# Fitting a minibinder to an AsnC family regulator

An arginine juts from a helix, with an aspartate beside it and a beta strand close by. It is the landmark of this site on an AsnC family transcriptional regulator from Pseudomonadota, the target of a 93-residue helical minibinder.

Target sequence: MSQLDETDRKIIAILRENGREPVKGIATKTGIARSTVRHRLERLETSGIIAGYQAVIQDPSSSKVGAVLLARLHHTPAYDLIEDLSALTEVRRCYSLSGEIDLIIEIEAANAEQLNSVRDRIANHAAVADITTSIILKKNLENGGATG

Starting binder: GLEALIEAYLEDYSFSEDQLAEAQKKLVDLIKENFRRNGESVDKKHLQGKVAELTDNQIALMIILYLKAKAAGGSEGKSYQNAFESNARLIAQ

Predicted complex (target, then binder):
């Protein structure tokens, strides 16, 4: 993770803009030999520095609903809770926080029933002492390539 | 009432045109009552405009939170009530 050099960062920057940029295009944009680009991509992918590629979908017919859960836990770290959350496809993001709130959990579901069911499941987890639910009314900005 | 609206919503996770109008009106009334109980008021036309910007799913979720707060007691009921109240305040801004 800490061993990215300038060449790696140039390649990553191009892929952040276009994940389908071909090796030839990366080489042209960076001035780096195609063989070097190919080797660097292979290393970045196999090492997990490039964790994957995703399509960014803008489907106007989608009517998903989201919420942010602010959770206080009985103890931290709560590895069993984090593992259980990782298995829920409705959980989009989960951050451990400093301060009185231990976790912020973004959930998204196809409808209100599914969203409330996931919220209830998380709220009833043994590690969770308290939960506050905030409905996401609008997503004003998303950076980093993935839609949330 | 509210329960009937949620039952209809659950059939295909949307409201018909008439159901949407009723759900919006009910939600406006619930949010206004929430402000009144806290010693506050909110302009009805402003709130109607804000509620009109909500999706069917968002309206249904607000109603579900309200209904669960009424059905549950103790700390669970307070958790749902707090969720309803905080989101009602954000919507009304």
């Amino acid at each position: 993770m800490s061993q990215l050099d300038e060449t790696d960062r140039k390649i990553i920057a191009i892929l952040r803009e276009n994940g389908r940029e071909p090796v030839k295009g990366i080489a042209t944009k960076t001035g780096i030999a195609r063989s070097t680009v190919r080797h660097r991509l292979e290393r970045l992918e196999t090492s997990g520095i490039i964790a994957g590629y995703q399509a960014v979908i803008q489907d106007p017919s989608s009517s998903k609903v989201g919420a942010v859960l602010l959770a206080r836990l009985h103890h931290t770290p709560a590895y069993d809770l984090i593992e259980d959350l990782s298995a829920l496809t409705e959980v989009r993001r989960c951050y451990s926080l400093s301060g009185e709130i231990d976790l912020i959990i973004e959930i998204e579901a196809a409808n209100a029933e599914q969203l409330n069911s996931v919220r209830d499941r998380i709220a009833n987890h043994a590690a969770v002492a308290d939960i506050t639910t905030s409905i996401i009314l609008k997503k004003n900005l998303e950076n980093g390539g993935a839609t949330g | 009432g509210l329960e009937a609206l949620i039952e209809a919503y659950l059939e295909d996770y949307s409201f018909s045109e008439d159901q949407l109008a009723e759900a919006q009106k009910k939600l406006v009334d619930l949010i206004k009552e929430n402000f009144r109980r806290n010693g506050e008021s909110v302009d009805k036309k402003h709130l109607q405009g804000k509620v009109a910007e909500l999706t069917d799913n968002q309206i249904a979720l607000m109603i579900i939170l309200y209904l669960k707060a009424k059905a549950a007691g103790g700390s669970e009921g307070k958790s749902y009530q707090n969720a309803f109240e905080s989101n009602a305040r954000l919507i009304a801004q």

All structures and binding outcomes here are predictions, untested by experiment. Each step mutates the best design so far, called the parent. At the start, the binder meets the target through helices 1, 4 and 5 and the loop after helix 1.

## Step 1: A60W/I91M

Q: What does A60W/I91M do in binder helices 4 and 5?

A: Predicted binding is reduced, and the parent stays. Binder Ala60 grazes target Ala112, and Ile91 rests against target Leu137, but the variant cannot be placed reliably. Tryptophan may be too bulky here, though neither mutation is tested alone.

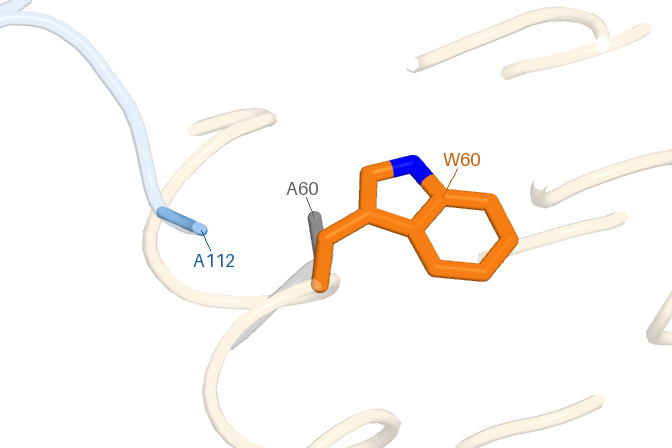
A60W near target Ala112, with the old side chain gray, the new one orange and target residues blue. Here and below, any dashes link polar atoms that lie close in one sampled model; the discussion ignores those that don't recur across predictions.

## Step 2: L10P/Y13W

Q: How does L10P/Y13W fare in helix 1 and the following loop?

A: Predicted affinity falls sharply, so both mutations are dropped. In the parent, Leu10 touches target Glu113, while Tyr13 hydrogen-bonds to that glutamate and lies against target Asn111. The variant has no dependable binding geometry. Proline plausibly disrupts the helix, but the larger tryptophan could also contribute.

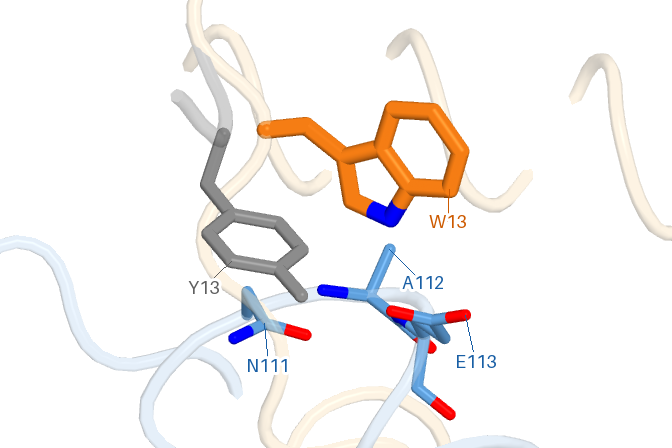
Y13W laid onto the parent's pose, beside target Asn111, Ala112 and Glu113.

## Step 3: L65H

Q: What happens when L65H puts a polar ring on helix 4?

A: The mutation is computed to be favorable and is carried forward. Binder Leu65 only brushes target Asn116 and Ile135, whereas histidine hydrogen-bonds to Asn116 and sits against target Thr133. Binder Tyr80 also gains a bond to Asn116. These gains appear to outweigh the losses, which include the salt bridge from binder Lys68 to target Asp120.

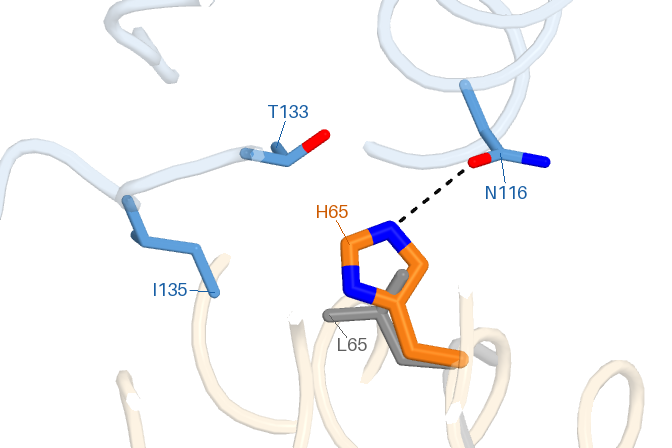
L65H with target Asn116, Thr133 and Ile135.

## Step 4: I91Q

Q: How does the interface respond to I91Q in helix 5?

A: The variant underperforms in silico and is set aside. Isoleucine nestles against target Leu137, which glutamine hardly reaches, and binder Met62 loses contact with target Ile135. A nonpolar side chain seems the better partner for that leucine.

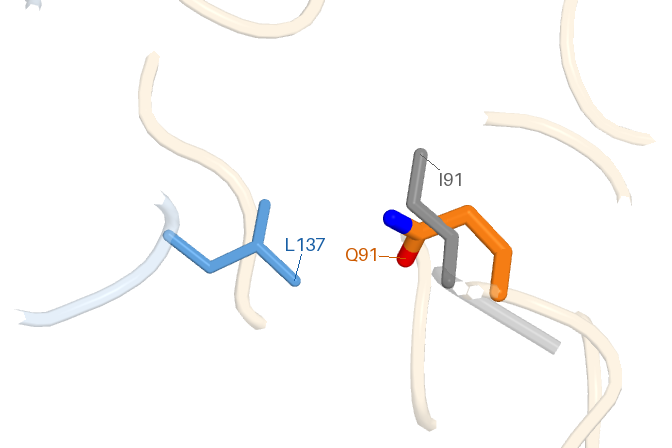
I91Q beside target Leu137.

## Step 5: Y80K

Q: What does Y80K do by adding a positive charge to helix 5?

A: Predicted affinity falls, so Tyr80 stays. The tyrosine hydrogen-bonds to target Asn116 and Asp120 and leans on the landmark arginine, Arg119. Lysine forms a salt bridge with Asp120, but loses the Asn116 bond and brings its charge close to the arginine, probably a poor trade.

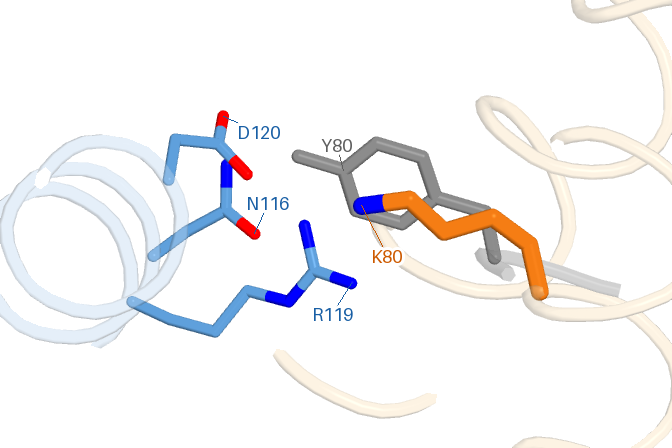
Y80K with target Asn116, Arg119 and Asp120.

## Step 6: L61N

Q: What follows from L61N in helix 4?

A: This design is expected to be a much weaker binder and is discarded. Binder Leu61 sits among target Ala112, Leu115 and Ile135, spanning helix and strand. No trustworthy complex emerges with asparagine. Although similar in size to leucine, it likely pays heavily for burying a polar amide in this hydrophobic patch.

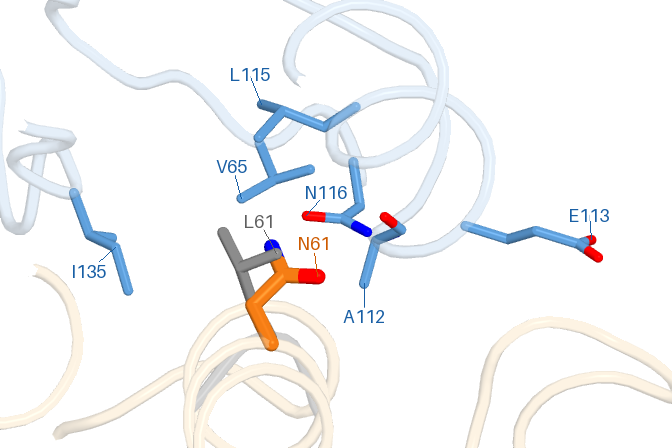
L61N laid onto the parent's pose, with target residues including Ala112, Leu115 and Ile135.

## Step 7: H65F/S86H

Q: How does H65F/S86H play out across helices 4 and 5?

A: Predicted binding is greatly improved, and this becomes the parent. Binder Phe65 gives up histidine's bond to target Asn116 but spreads across target Arg119, Thr133 and Ile135. Where Ser86 only skims the target strand, His86 lies against its Thr132 and Ser134 and hydrogen-bonds to the latter. Both rings seem to fill spare space, and the gain belongs to the pair.

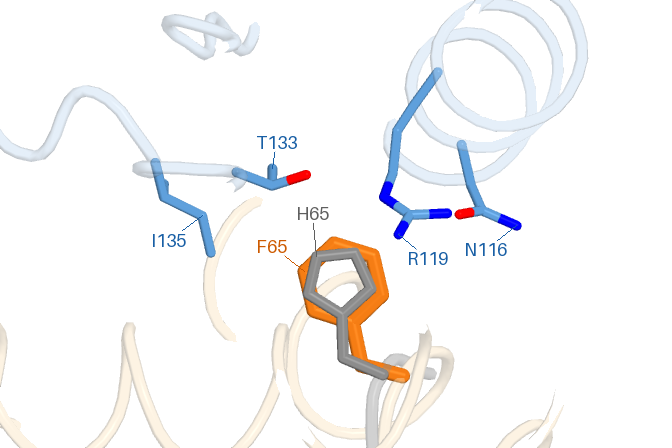
H65F with target Asn116, Arg119, Thr133 and Ile135.

## Step 8: Q58L

Q: What happens when Q58L makes a helix 4 position nonpolar?

A: It is computed to be strongly unfavorable, so Gln58 remains. The glutamine hydrogen-bonds to the backbone of target Ile136 and Leu137. Leucine's side chain cannot make such bonds, which may be why the variant's position on the target is uncertain. Even hydrophobic target residues can present a polar backbone.

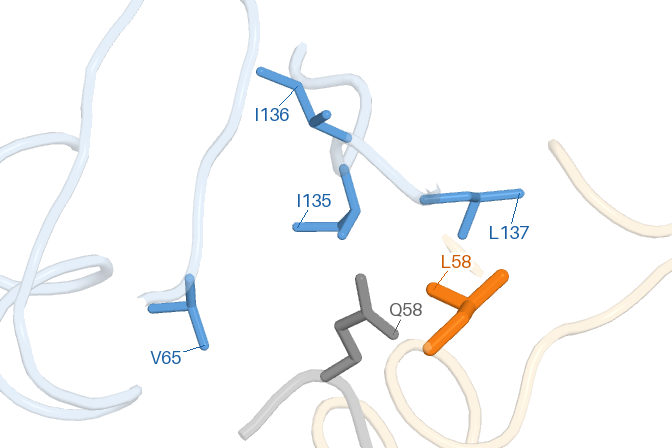
Q58L near target Val65, Ile135, Ile136 and Leu137.

## Step 9: N57D

Q: What does N57D change by swapping an amide for an acid in helix 4?

A: Predicted binding is essentially unchanged, and the parent is retained. Aspartate keeps asparagine's contact with target Val65 but loses its hydrogen bonding to target Ser63 and its contact with target Asn111. Those loop interactions apparently add little.

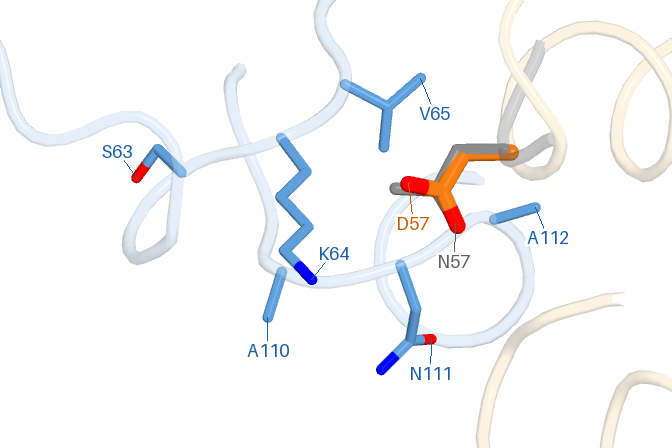
N57D with target residues including Ser63, Val65 and Asn111.

## Step 10: Y80K

Q: How does Y80K behave in a parent carrying Phe65 and His86?

A: Predicted affinity holds about level, and the mutation is not adopted. Lysine again pairs with target Asp120 close to the positive Arg119. This time it also rests against that arginine and preserves tyrosine's hydrogen bond to target Asn116, which may explain the difference from step 5.

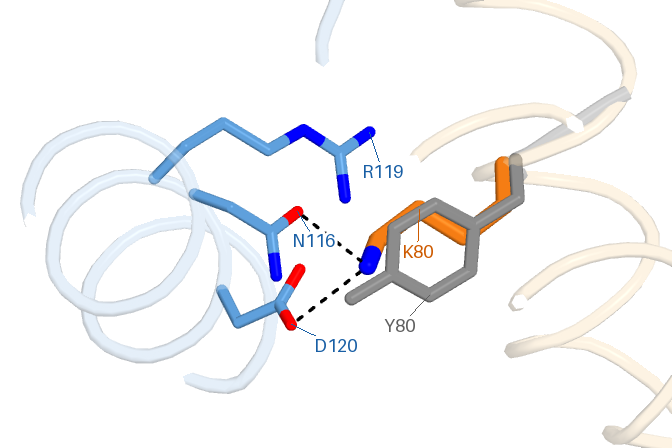
Y80K in the current parent, with target Asn116, Arg119 and Asp120.

## Step 11: F65A

Q: What is the effect of F65A, which trims a helix 4 ring to a methyl group?

A: The variant is expected to be a weaker binder, so Phe65 stays. Alanine loses the ring's contacts with target Arg119, Thr133 and Ile135, and neighboring binder Ile64 loses target Ala112 and Asn116. This suggests that the ring contributes in its own right, without settling how much His86 adds.

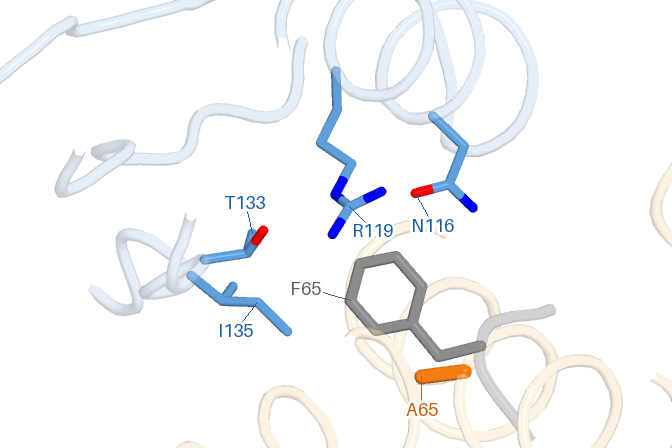
F65A with target Asn116, Arg119, Thr133 and Ile135.

## Step 12: D12N

Q: What comes of D12N in the loop after helix 1?

A: The change is computed to be roughly neutral and is left behind. Neither aspartate nor asparagine keeps a lasting contact with the target, so this charge probably matters little to the interface.

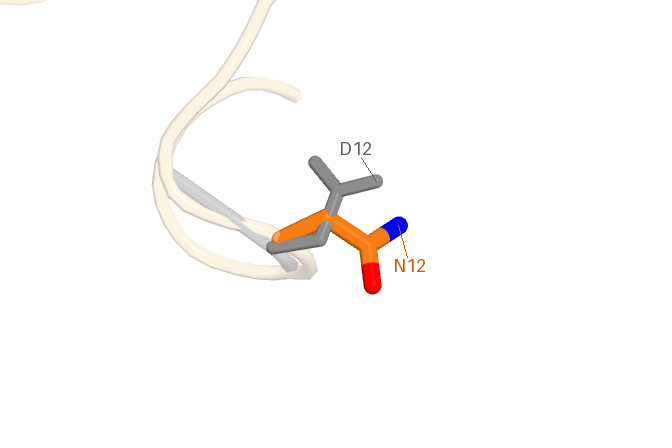
D12N, with no target residue close enough to be drawn.

## Step 13: A83D

Q: What does A83D do by adding a negative charge to helix 5?

A: Predicted affinity rises, and Asp83 joins the parent. Alanine scarcely reaches target Arg119 and Thr133. Aspartate forms a salt bridge with the arginine and hydrogen-bonds to the threonine's backbone and side chain, while binder Asn82 gains a bond to target Thr132. This network seems to more than repay the lost contact between binder Phe65 and Arg119.

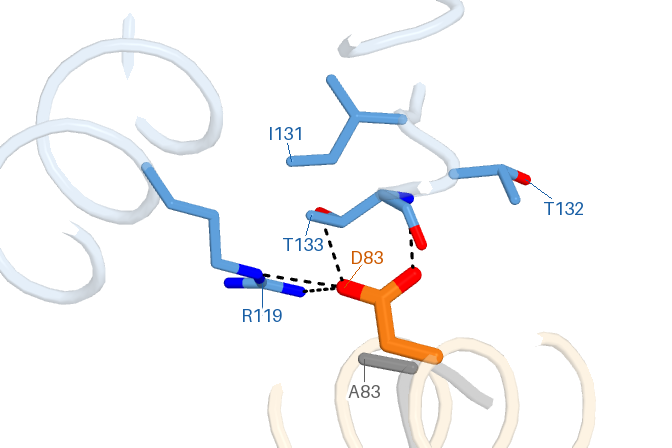
A83D with target Arg119, Ile131, Thr132 and Thr133.

## Step 14: N87W

Q: How does N87W fare one turn further along helix 5?

A: It underperforms by a wide margin in silico and is rejected. Binder Asn87 hydrogen-bonds to the backbone of target Thr133 and Ile135. Tryptophan touches both but bonds only to Thr133. Binder Phe65 also loses Ile135, and Asn82 loses its bond to target Thr132, suggesting that the bulky ring disturbs the fit along the strand.

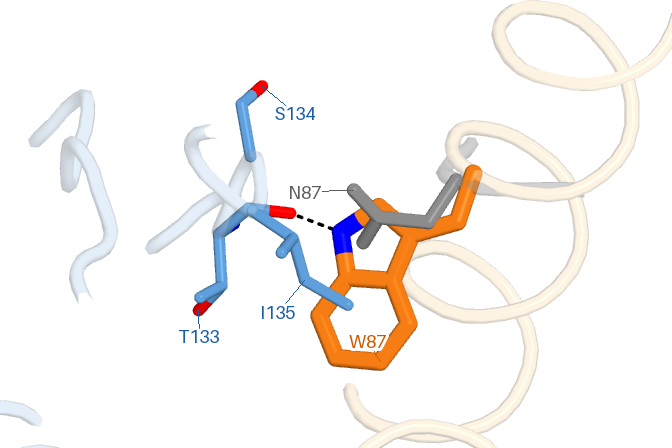
N87W beside target Thr133, Ser134 and Ile135.

## Step 15: Y80S/D83S

Q: What happens when Y80S/D83S places two serines on helix 5?

A: Predicted binding is reduced, and the parent stands. Binder Ser80 lacks tyrosine's bonds to target Asn116 and Asp120. Ser83 still bonds to the backbone of target Thr133, but loses the bond to its side chain and the salt bridge to target Arg119. New bonds from binder Lys68 and Ser79 apparently do not compensate, and either mutation could be responsible.

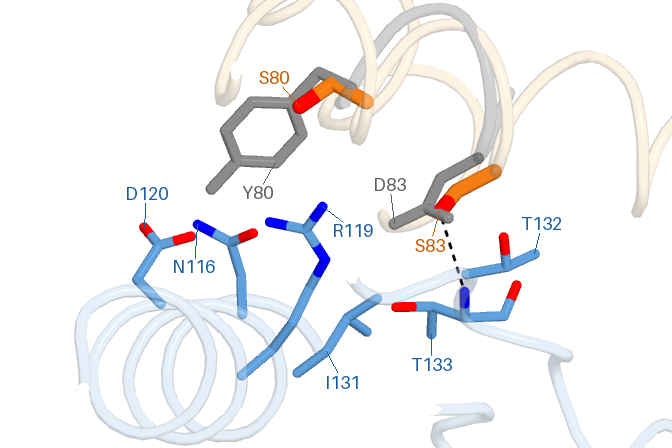
Y80S/D83S with target residues including Asn116, Arg119, Asp120 and Thr133.

## Step 16: Q58I/K68S

Q: What does Q58I/K68S do in helix 4?

A: The pair is computed to be unfavorable and is not kept. Binder Ile58 trades glutamine's backbone bonds for nonpolar contact with target Ile135 and Leu137, while position 68 stays marginal. Binder Tyr9 and Leu10 also lose their hold on target Ala112 and Glu113. Losing the glutamine's bonds is a plausible cause, as in step 8, but K68S may share the cost.

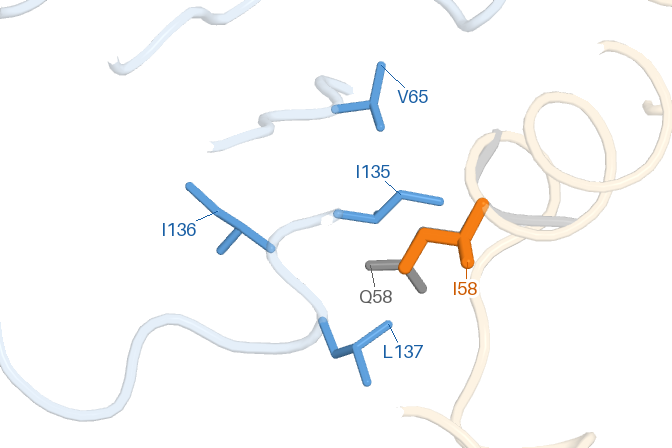
Q58I near target Val65, Ile135, Ile136 and Leu137.

## Step 17: Y13N

Q: What is the effect of Y13N in the loop after helix 1?

A: The variant roughly matches the parent in silico, so Tyr13 is retained. Asparagine gives up tyrosine's contacts with target Glu113, but stays against target Asn111 and hydrogen-bonds to it. One polar interaction may stand in for another.

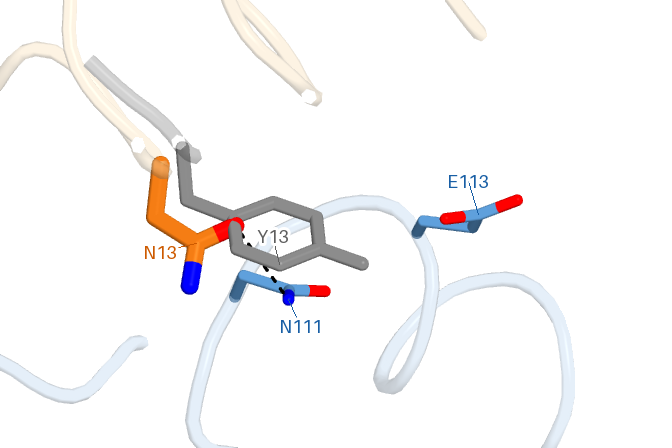
Y13N with target Asn111 and Glu113.

## The resulting design

The best design overall comes from step 13 and carries L65F/A83D/S86H relative to the start. It is expected to be a much stronger binder than the starting design, and its interface is predicted with confidence.

Final binder: GLEALIEAYLEDYSFSEDQLAEAQKKLVDLIKENFRRNGESVDKKHLQGKVAELTDNQIALMIIFYLKAKAAGGSEGKSYQNDFEHNARLIAQ

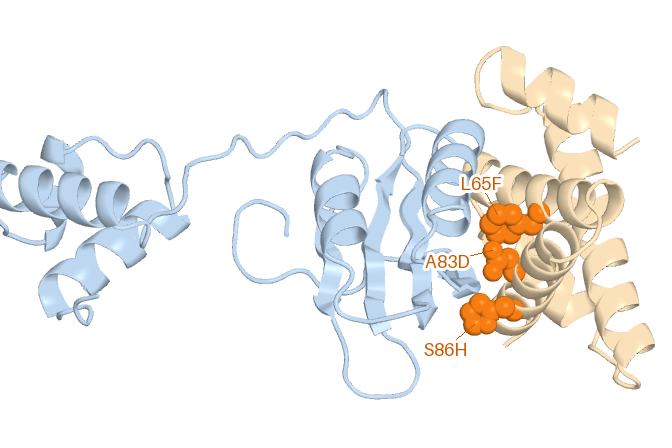
The whole final complex, with the target pale blue, the binder pale orange and side chains that differ from the start as orange spheres.

## What this target wants from a binder

The predictions favor a hydrophobic center around target Ile135, with leucine at binder position 61 and phenylalanine at 65. Nearby, a nonpolar residue such as isoleucine at 91 suits target Leu137.

Around that center, they favor polar side chains matched to specific partners. The amides of binder Gln58 and Asn87 bond to the target backbone, and Asp83 links target Arg119 to Thr133. Binder position 80 does best when it reaches both target Asn116 and Asp120, as tyrosine does. Binder His86 fits against target Thr132 and Ser134, although its benefit is never isolated.

Binder positions 12, 13 and 57 tolerate the single polar swaps tried. The predictions argue against polar amides at 61 or 91, a hydrophobic residue at 58, a tiny one at 65 and a bulky one at 87. Proline in helix 1 and tryptophan at 60 are also suspect, though that evidence comes only from paired mutations.